# Side-chain changes in a nanobody designed against a DUF1499 protein

Target, a bacterial DUF1499 domain-containing protein: MKRLFLASLASLLTGCAGTRPATLGAHDGRLAPCPSTPNCVCSQGASADHHIEPLRYQGNPTDARERLLAALRAMRGARIITSEPAYVHAEFTSRLLRFVDDVEFLLTDEGLIHVRSASRIGRSDFGVNRKRIEAVRSAFEGG

Starting nanobody: EVQLVESGGGLVQAGGSLRLSCVASGITIRYAWMAWYRQPPGNERDWVATIVGTKIEYADSVKGRFTVSRDNAKNTLYLQMNSLEPEDTATYYCWDGFDDIWGQGTLVTVSS

Modelled complex:
């Protein structure tokens, strides 16, 4: 009874902030495409309005992944959800708006990290997802 | 707990220069989306410049005259204002875009 109530309450609170999308993950070497709403950017197969450049790295992908994780841990509001050899998923939560953005990274052997950053709710993100990726790029590549 | 404190405003003659500072606490400026806005007397706030990562953008009205920079060691954002005009008279604010936090502002008055 108490454990079911606590689990249900935690699920409800998470559900109110938006539900984790079924699109999360890498499938056949690709991240999901962006929907038509202007609250998503991605580096693979995107129309101009959704396009953002992938991150770039030199050296082996294992070291690149560890640098990426370190960069994400240094950023305010980031929470790493999934960390696999070639795939990373982080949630970013706004302090004031309580919106959650899902940021996904797919590391390739070719020195690229493909990215997708999307808001869970609403139509517009006011440029937050694009700004988020540029901040991550700076922390990862410059830092 | 996030705070932004602007300083460096004052009275300057047209053609002069000022450098504004925005000292941040509770965030790390290196990883932040920061901007400068200004509010002329009796008007609404106008966007001046934005910095995120290495990308910097300026409003057309200040491009070529104003420069944004930051000092990560001091956790401070700067606005270097050159060739000031009376139309640049305003209270200048720094803004943390990810958290939607504003500083208290610093007044710049450009006399003719």
């Amino acid at each position: 009874m108490k454990r079911l109530f606590l689990a249900s309450l935690a699920s409800l609170l998470t559900g109110c902030a938006g539900t984790r999308p079924a699109t999360l993950g890498a499938h056949d070497g690709r991240l999901a495409p962006c929907p038509s709403t202007p609250n998503c950017v991605c580096s693979q197969g995107a129309s101009a309005d959704h396009h953002i450049e992938p991150l770039r790295y030199q050296g082996n992908p294992t070291d690149a992944r560890e640098r990426l994780l370190a960069a994400l841990r240094a950023m305010r509001g980031a929470r790493i959800i999934t960390s696999e050899p070639a795939y990373v998923h982080a949630e970013f939560t706004s302090r004031l708006l309580r919106f959650v953005d899902d940021v996904e990274f797919l590391l390739t052997d070719e020195g690229l990290i493909h990215v997708r950053s999307a808001s869970r709710i609403g139509r517009s993100d006011f440029g937050v997802n694009r700004k988020r990726i540029e901040a991550v790029r700076s922390a990862f590549e410059g830092g | 707990e996030v705070q932004l404190v602007e300083s460096g405003g004052g009275l300057v003659q047209a053609g002069g220069s000022l450098r504004l500072s925005c000292v941040a606490s509770g965030i790390t400026i290196r990883y932040a989306w920061m901007a400068w806005y200004r509010q002329p007397p009796g008007n609404e706030r106008d966007w001046v410049a934005t910095i995120v990562g290495t990308k910097i953008e300026y409003a057309d009205s200040v491009k070529g005259r104003f420069t944004v920079s930051r000092d990560n060691a001091k956790n401070t954002l700067y606005l270097q204002m050159n060739s000031l005009e009376p139309e640049d008279t305003a209270t200048y604010y720094c803004w943390d875009g990810f958290d939607d936090i504003w500083g208290q502002g610093t007044l710049v008055t450009v006399s003719s």

The site spans helical target residues (Ala74 and a stretch from Val128 to Ala139), the strand residue Ser94, and loops that include Arg76, Arg95 and Gly127. Numbering is sequential along each chain and follows no antibody scheme. All structures and outcomes here are computed, and none is measured.

Each candidate is compared with the parent, the best design up to that point. The first parent is the starting nanobody, which has no reliable pose on the target.

## Asp99→Glu

This change lengthens an acidic side chain in the binder's CDR3, where no contacts can yet be assigned. The computed result is weaker binding. The candidate also lacks a reliable pose, so no structural reason can be given.

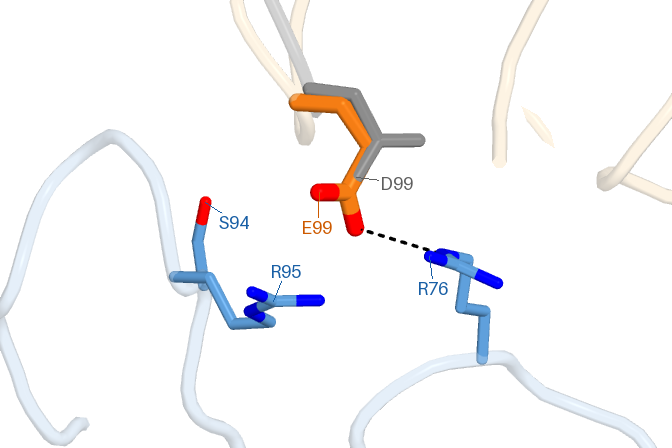
Asp99→Glu near target Arg76, Ser94 and Arg95, with the old side chain gray, the new one orange and target residues blue. These views use one predicted model apiece and draw its polar contacts as dashes; the discussion ignores those that don't recur across predictions.

## Trp33→Asp

Trp33, in CDR1, likewise has no assignable contacts. If aspartate replaces it, binding is predicted to weaken. The pose remains undefined, leaving the loss unexplained.

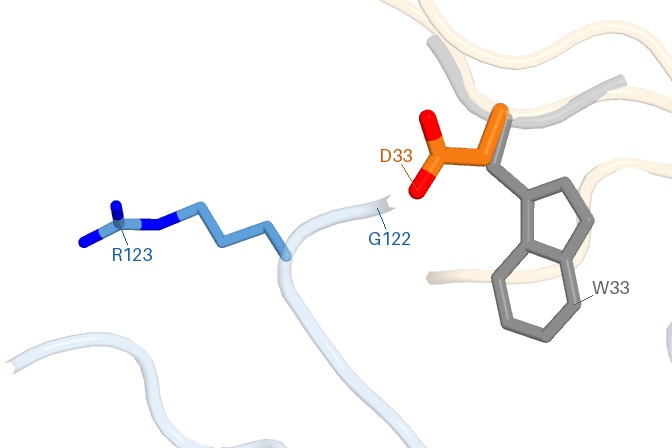
Trp33→Asp near target Gly122 and Arg123, with the old binder overlaid on the new pose.

## Arg30→Lys/Thr54→His

These changes fall in CDR1 and CDR2 of the still unplaced binder. Due to the pair, the modelled interaction is reinforced, and the candidate becomes the parent. A defined pose emerges, with Lys30 grazing target Ser138 and Gly142, and His54 grazing Ser138 and Glu141. Such light contacts hardly explain the gain, and neither change can be credited alone.

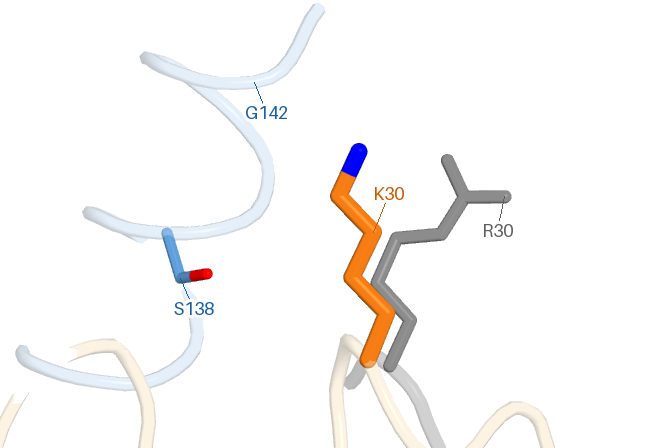
Arg30→Lys beside target Ser138 and Gly142.

## Lys55→Thr/Asp99→Tyr

In the parent, CDR2's Lys55 rests against target Glu134, and Asp99 forms a salt bridge with target Arg76. Much weaker binding is computed for this pair, and the pose is lost. Both changes remove a charge next to an opposite one, so either could be responsible.

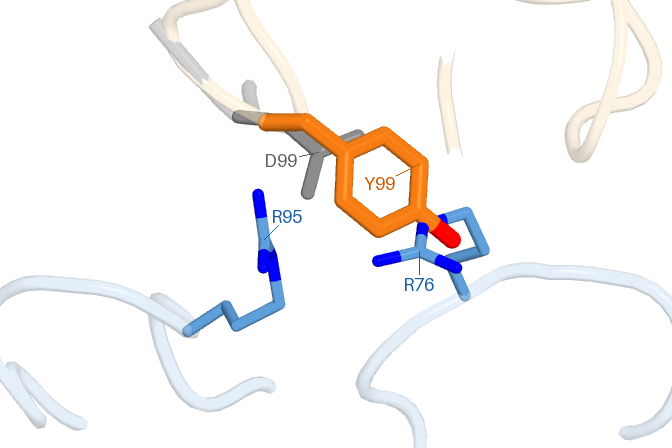
Asp99→Tyr overlaid on the parent's pose, with target Arg76 and Arg95.

## Asp99→Glu with Lys30 and His54

Here glutamate replaces an aspartate that pairs with target Arg76. With it introduced, binding is expected to weaken, and no reliable pose remains. The charge is conserved, so the extra methylene may fit poorly in this parent's arrangement.

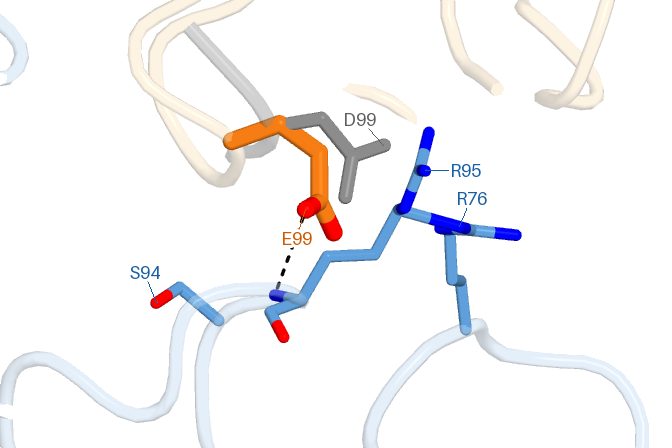
Asp99→Glu with target Arg76, Ser94 and Arg95.

## Tyr31→Glu

CDR1's Tyr31 lies against target Ala74, Met75 and Ala139. Due to glutamate here, the predicted interaction is severely undermined, and the binder has no settled position. A carboxylate is probably a poor substitute for a ring on this nonpolar patch.

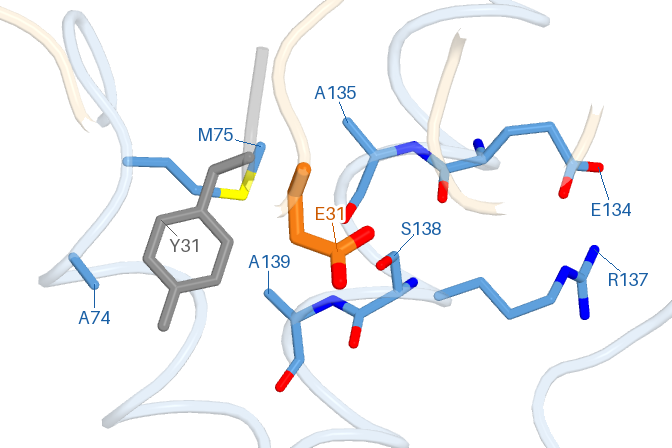
Tyr31→Glu overlaid on the parent's pose, with target Ala74, Met75, Ala139 and their neighbours.

## Tyr31→Asp/Phe98→Gly

Tyr31 covers that same patch, while CDR3's Phe98 presses against target Lys131, Arg132 and Ala135. The calculation gives far weaker binding, with no dependable pose. Removing two rings likely sacrifices much buried surface, though their shares cannot be separated.

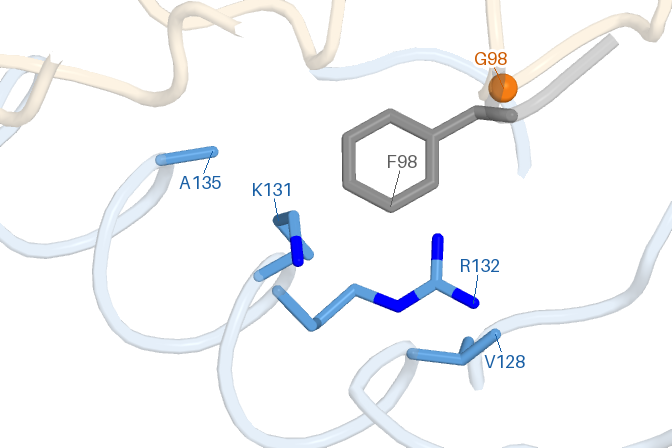
Phe98→Gly overlaid on the parent's pose, with target Val128, Lys131, Arg132 and Ala135.

## Trp33→Ser/Gly53→Val

Trp33 contacts target Val128 and Lys131, and CDR2's Gly53 just reaches target Glu134 and Ser138. If both are replaced, binding is predicted to weaken sharply. The pose dissolves, perhaps because serine cannot cover what the indole did, because valine crowds the helix, or both.

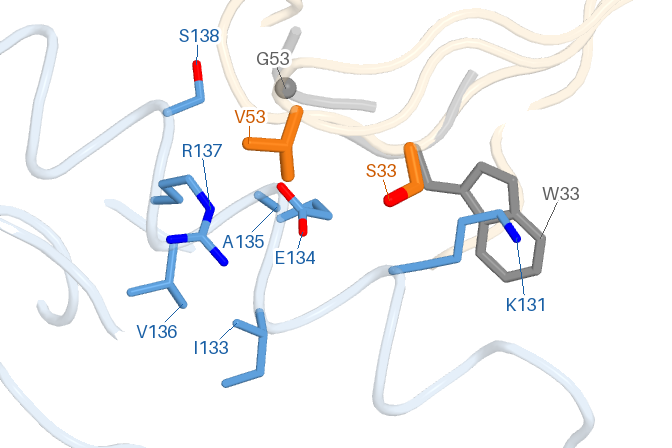
Trp33→Ser/Gly53→Val overlaid on the parent's pose, with target Lys131 and Ile133 through Ser138.

## Ala32→Asp

Ala32, in CDR1, makes no consistent contact with the target. Due to aspartate here, the modelled interaction is greatly reinforced, and this candidate becomes the parent.

Asp32 forms a salt bridge with target Arg76, and the pose shifts. The binder's framework Val2 meets target Arg95, and His54 gains a backbone hydrogen bond to Ser138. Tyr31 leaves Ala74 and Met75 for Ser138, while Lys55 parts from Glu134. An arginine can engage several carboxylates, and this added one probably anchors the new position.

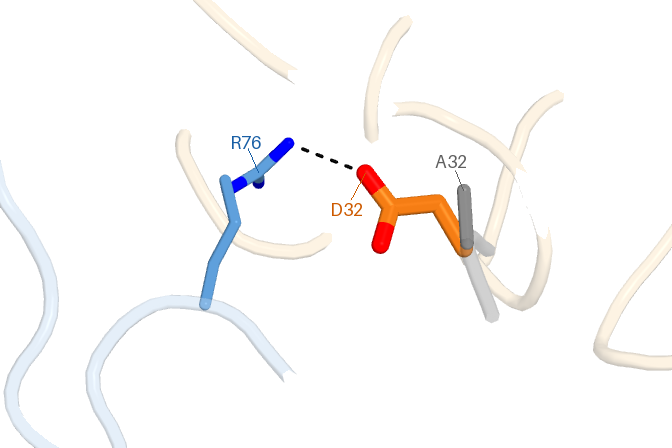
Ala32→Asp with target Arg76.

## Tyr31→Asn/Asp32→Ser

Tyr31 now rests on target Ser138 and Ala139, and Asp32 pairs with target Arg76. Computed binding is much weaker for this candidate, which has no reliable pose. The small neutral replacements give up both a ring and a charge, and either loss may matter.

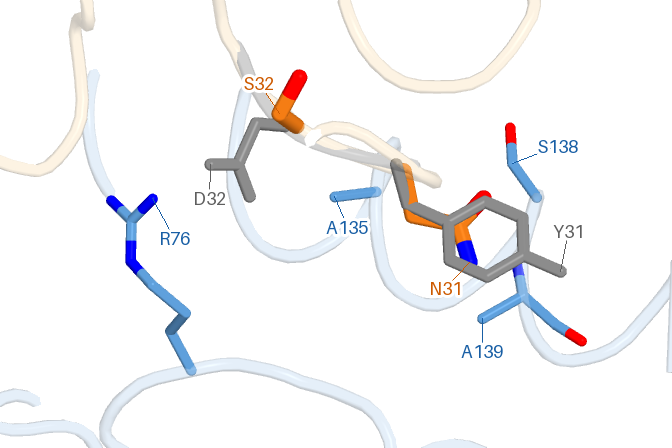
Tyr31→Asn/Asp32→Ser overlaid on the parent's pose, with target Arg76, Ala135, Ser138 and Ala139.

## Tyr31→Gly

This change removes the side chain lying on target Ser138 and Ala139. With glycine introduced, binding is expected to fall steeply, and the pose is lost. The ring thus appears important in the shifted pose too, although glycine may also loosen CDR1.

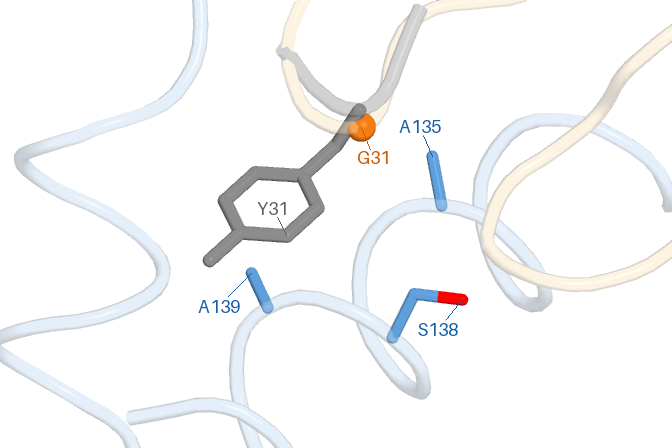
Tyr31→Gly overlaid on the parent's pose, with target Ala135, Ser138 and Ala139.

## Asp32→Tyr

Tyrosine replaces the CDR1 aspartate that pairs with target Arg76. Due to this change, the predicted interaction is badly undermined, leaving no defined pose. Since alanine also fares much worse than aspartate, the position seems to need negative charge, and the ring's bulk may add a penalty.

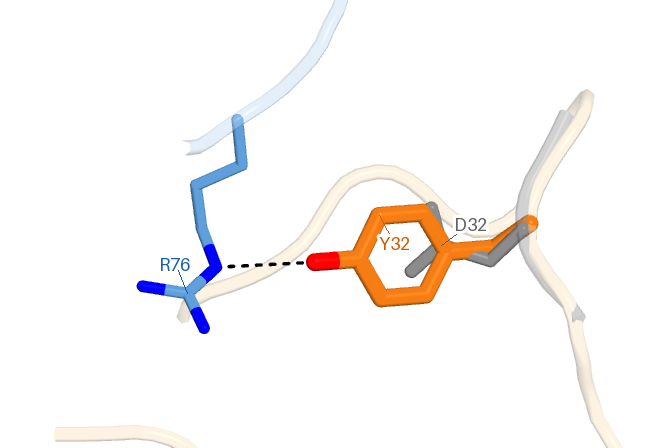
Asp32→Tyr with target Arg76.

## Trp33→Phe

A smaller aromatic replaces the indole that touches target Val128 and Lys131. Weaker binding is computed, although a pose survives. Phe33 keeps the Lys131 contact but misses Val128, suggesting that the larger ring is needed to span both.

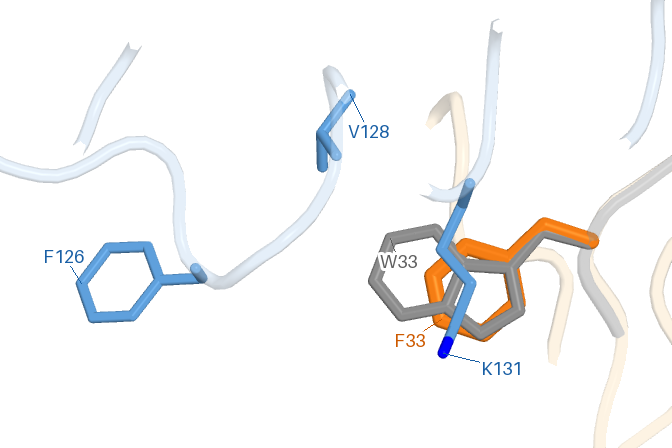
Trp33→Phe with target Phe126, Val128 and Lys131.

## Asp99→Glu with Asp32

In this parent, Asp99 forms a salt bridge with target Arg76, packs against Arg95 and hydrogen-bonds to its backbone. If glutamate is introduced, binding is predicted to improve, and the candidate becomes the parent.

Glu99 keeps those contacts, adds packing against target Arg76 and Ser94, and hydrogen-bonds to the Leu96 backbone. Elsewhere, binder Val2 reaches Leu96, Trp33 reaches Gly127 and Thr28 gains a backbone hydrogen bond to Arg76, while Tyr31 and His54 stop packing against Ser138. This change was unfavorable in both parents with Ala32, so the shift brought by Asp32 probably makes the extra length useful.

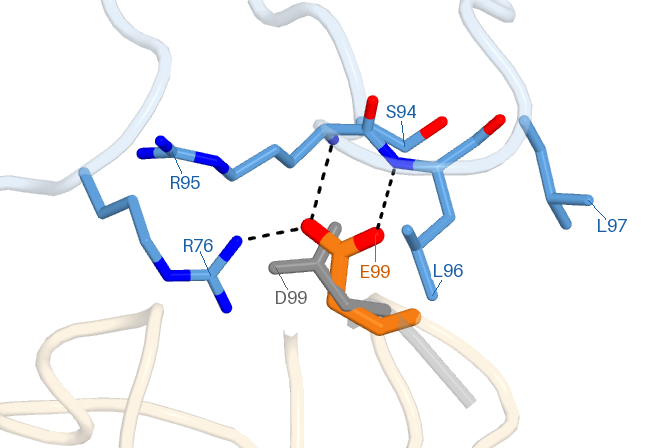
Asp99→Glu with target Arg76 and Ser94 through Leu97.

## Tyr31→Phe/Glu99→Asp

Tyr31 touches target Ala139, and Glu99 links target Arg76 to Ser94, Arg95 and Leu96. Due to the two replacements, the modelled interaction is strongly undermined.

Phe31 contacts target Ser138, Ala139 and Gly143. Asp99 keeps the salt bridge and the Arg95 contacts but loses Ser94 and Leu96. The Val2 contact with Leu96 also disappears, as do hydrogen bonds from Thr28 to Arg76 and from His54 to Ser138, although His54 packs against Ser138 again. Undoing the preceding gain likely explains part of the drop, and the effect of removing Tyr31's hydroxyl is not isolated.

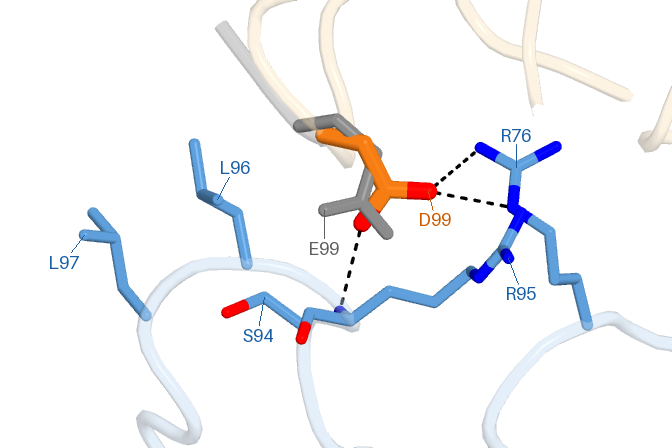
Glu99→Asp with target Arg76 and Ser94 through Leu97.

## The best design and what the target favors

The best design carries Arg30→Lys/Ala32→Asp/Thr54→His/Asp99→Glu. Its predicted binding is far better than that of the starting nanobody, and its modelled interface is of moderate confidence.

Final nanobody: EVQLVESGGGLVQAGGSLRLSCVASGITIKYDWMAWYRQPPGNERDWVATIVGHKIEYADSVKGRFTVSRDNAKNTLYLQMNSLEPEDTATYYCWDGFEDIWGQGTLVTVSS

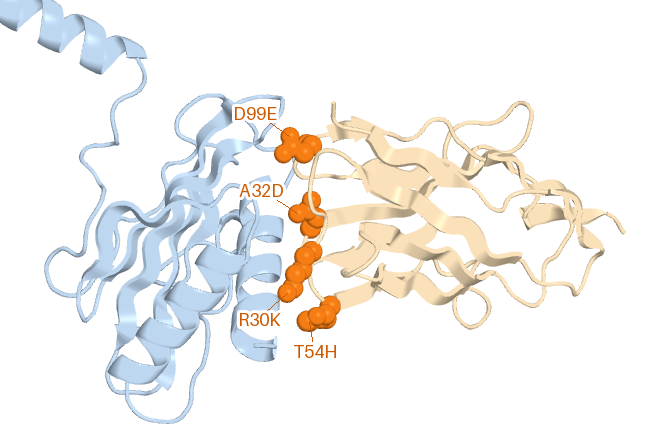
The final complex, with the target pale blue, the binder pale orange and the changed side chains as orange spheres.

The predictions favor an acidic cluster around target Arg76, formed by binder Asp32, Asp96 and Glu99 and supported by Ile27 and Thr28. Glutamate is preferred at position 99 only with Asp32 present, when it also reaches the backbone of target Arg95 and Leu96. Binder Val2 packs against those same two residues.

Along the target's helix, the predictions favor large aromatics: Tyr31 on Ala139, Trp33 across Gly127, Val128 and Lys131, and Phe98 against Val128, Lys131, Arg132 and Ala135. Binder Val52 adds nonpolar packing, and His54 hydrogen-bonds to target Ser138. Asp96 and Val52 are never varied, and positions 54 and 98 change only in pairs, so their roles rest mainly on modelled contacts.

The predictions argue against removing the charges that face Arg76, putting glycine or an acid at binder position 31, and shrinking Trp33, even to phenylalanine.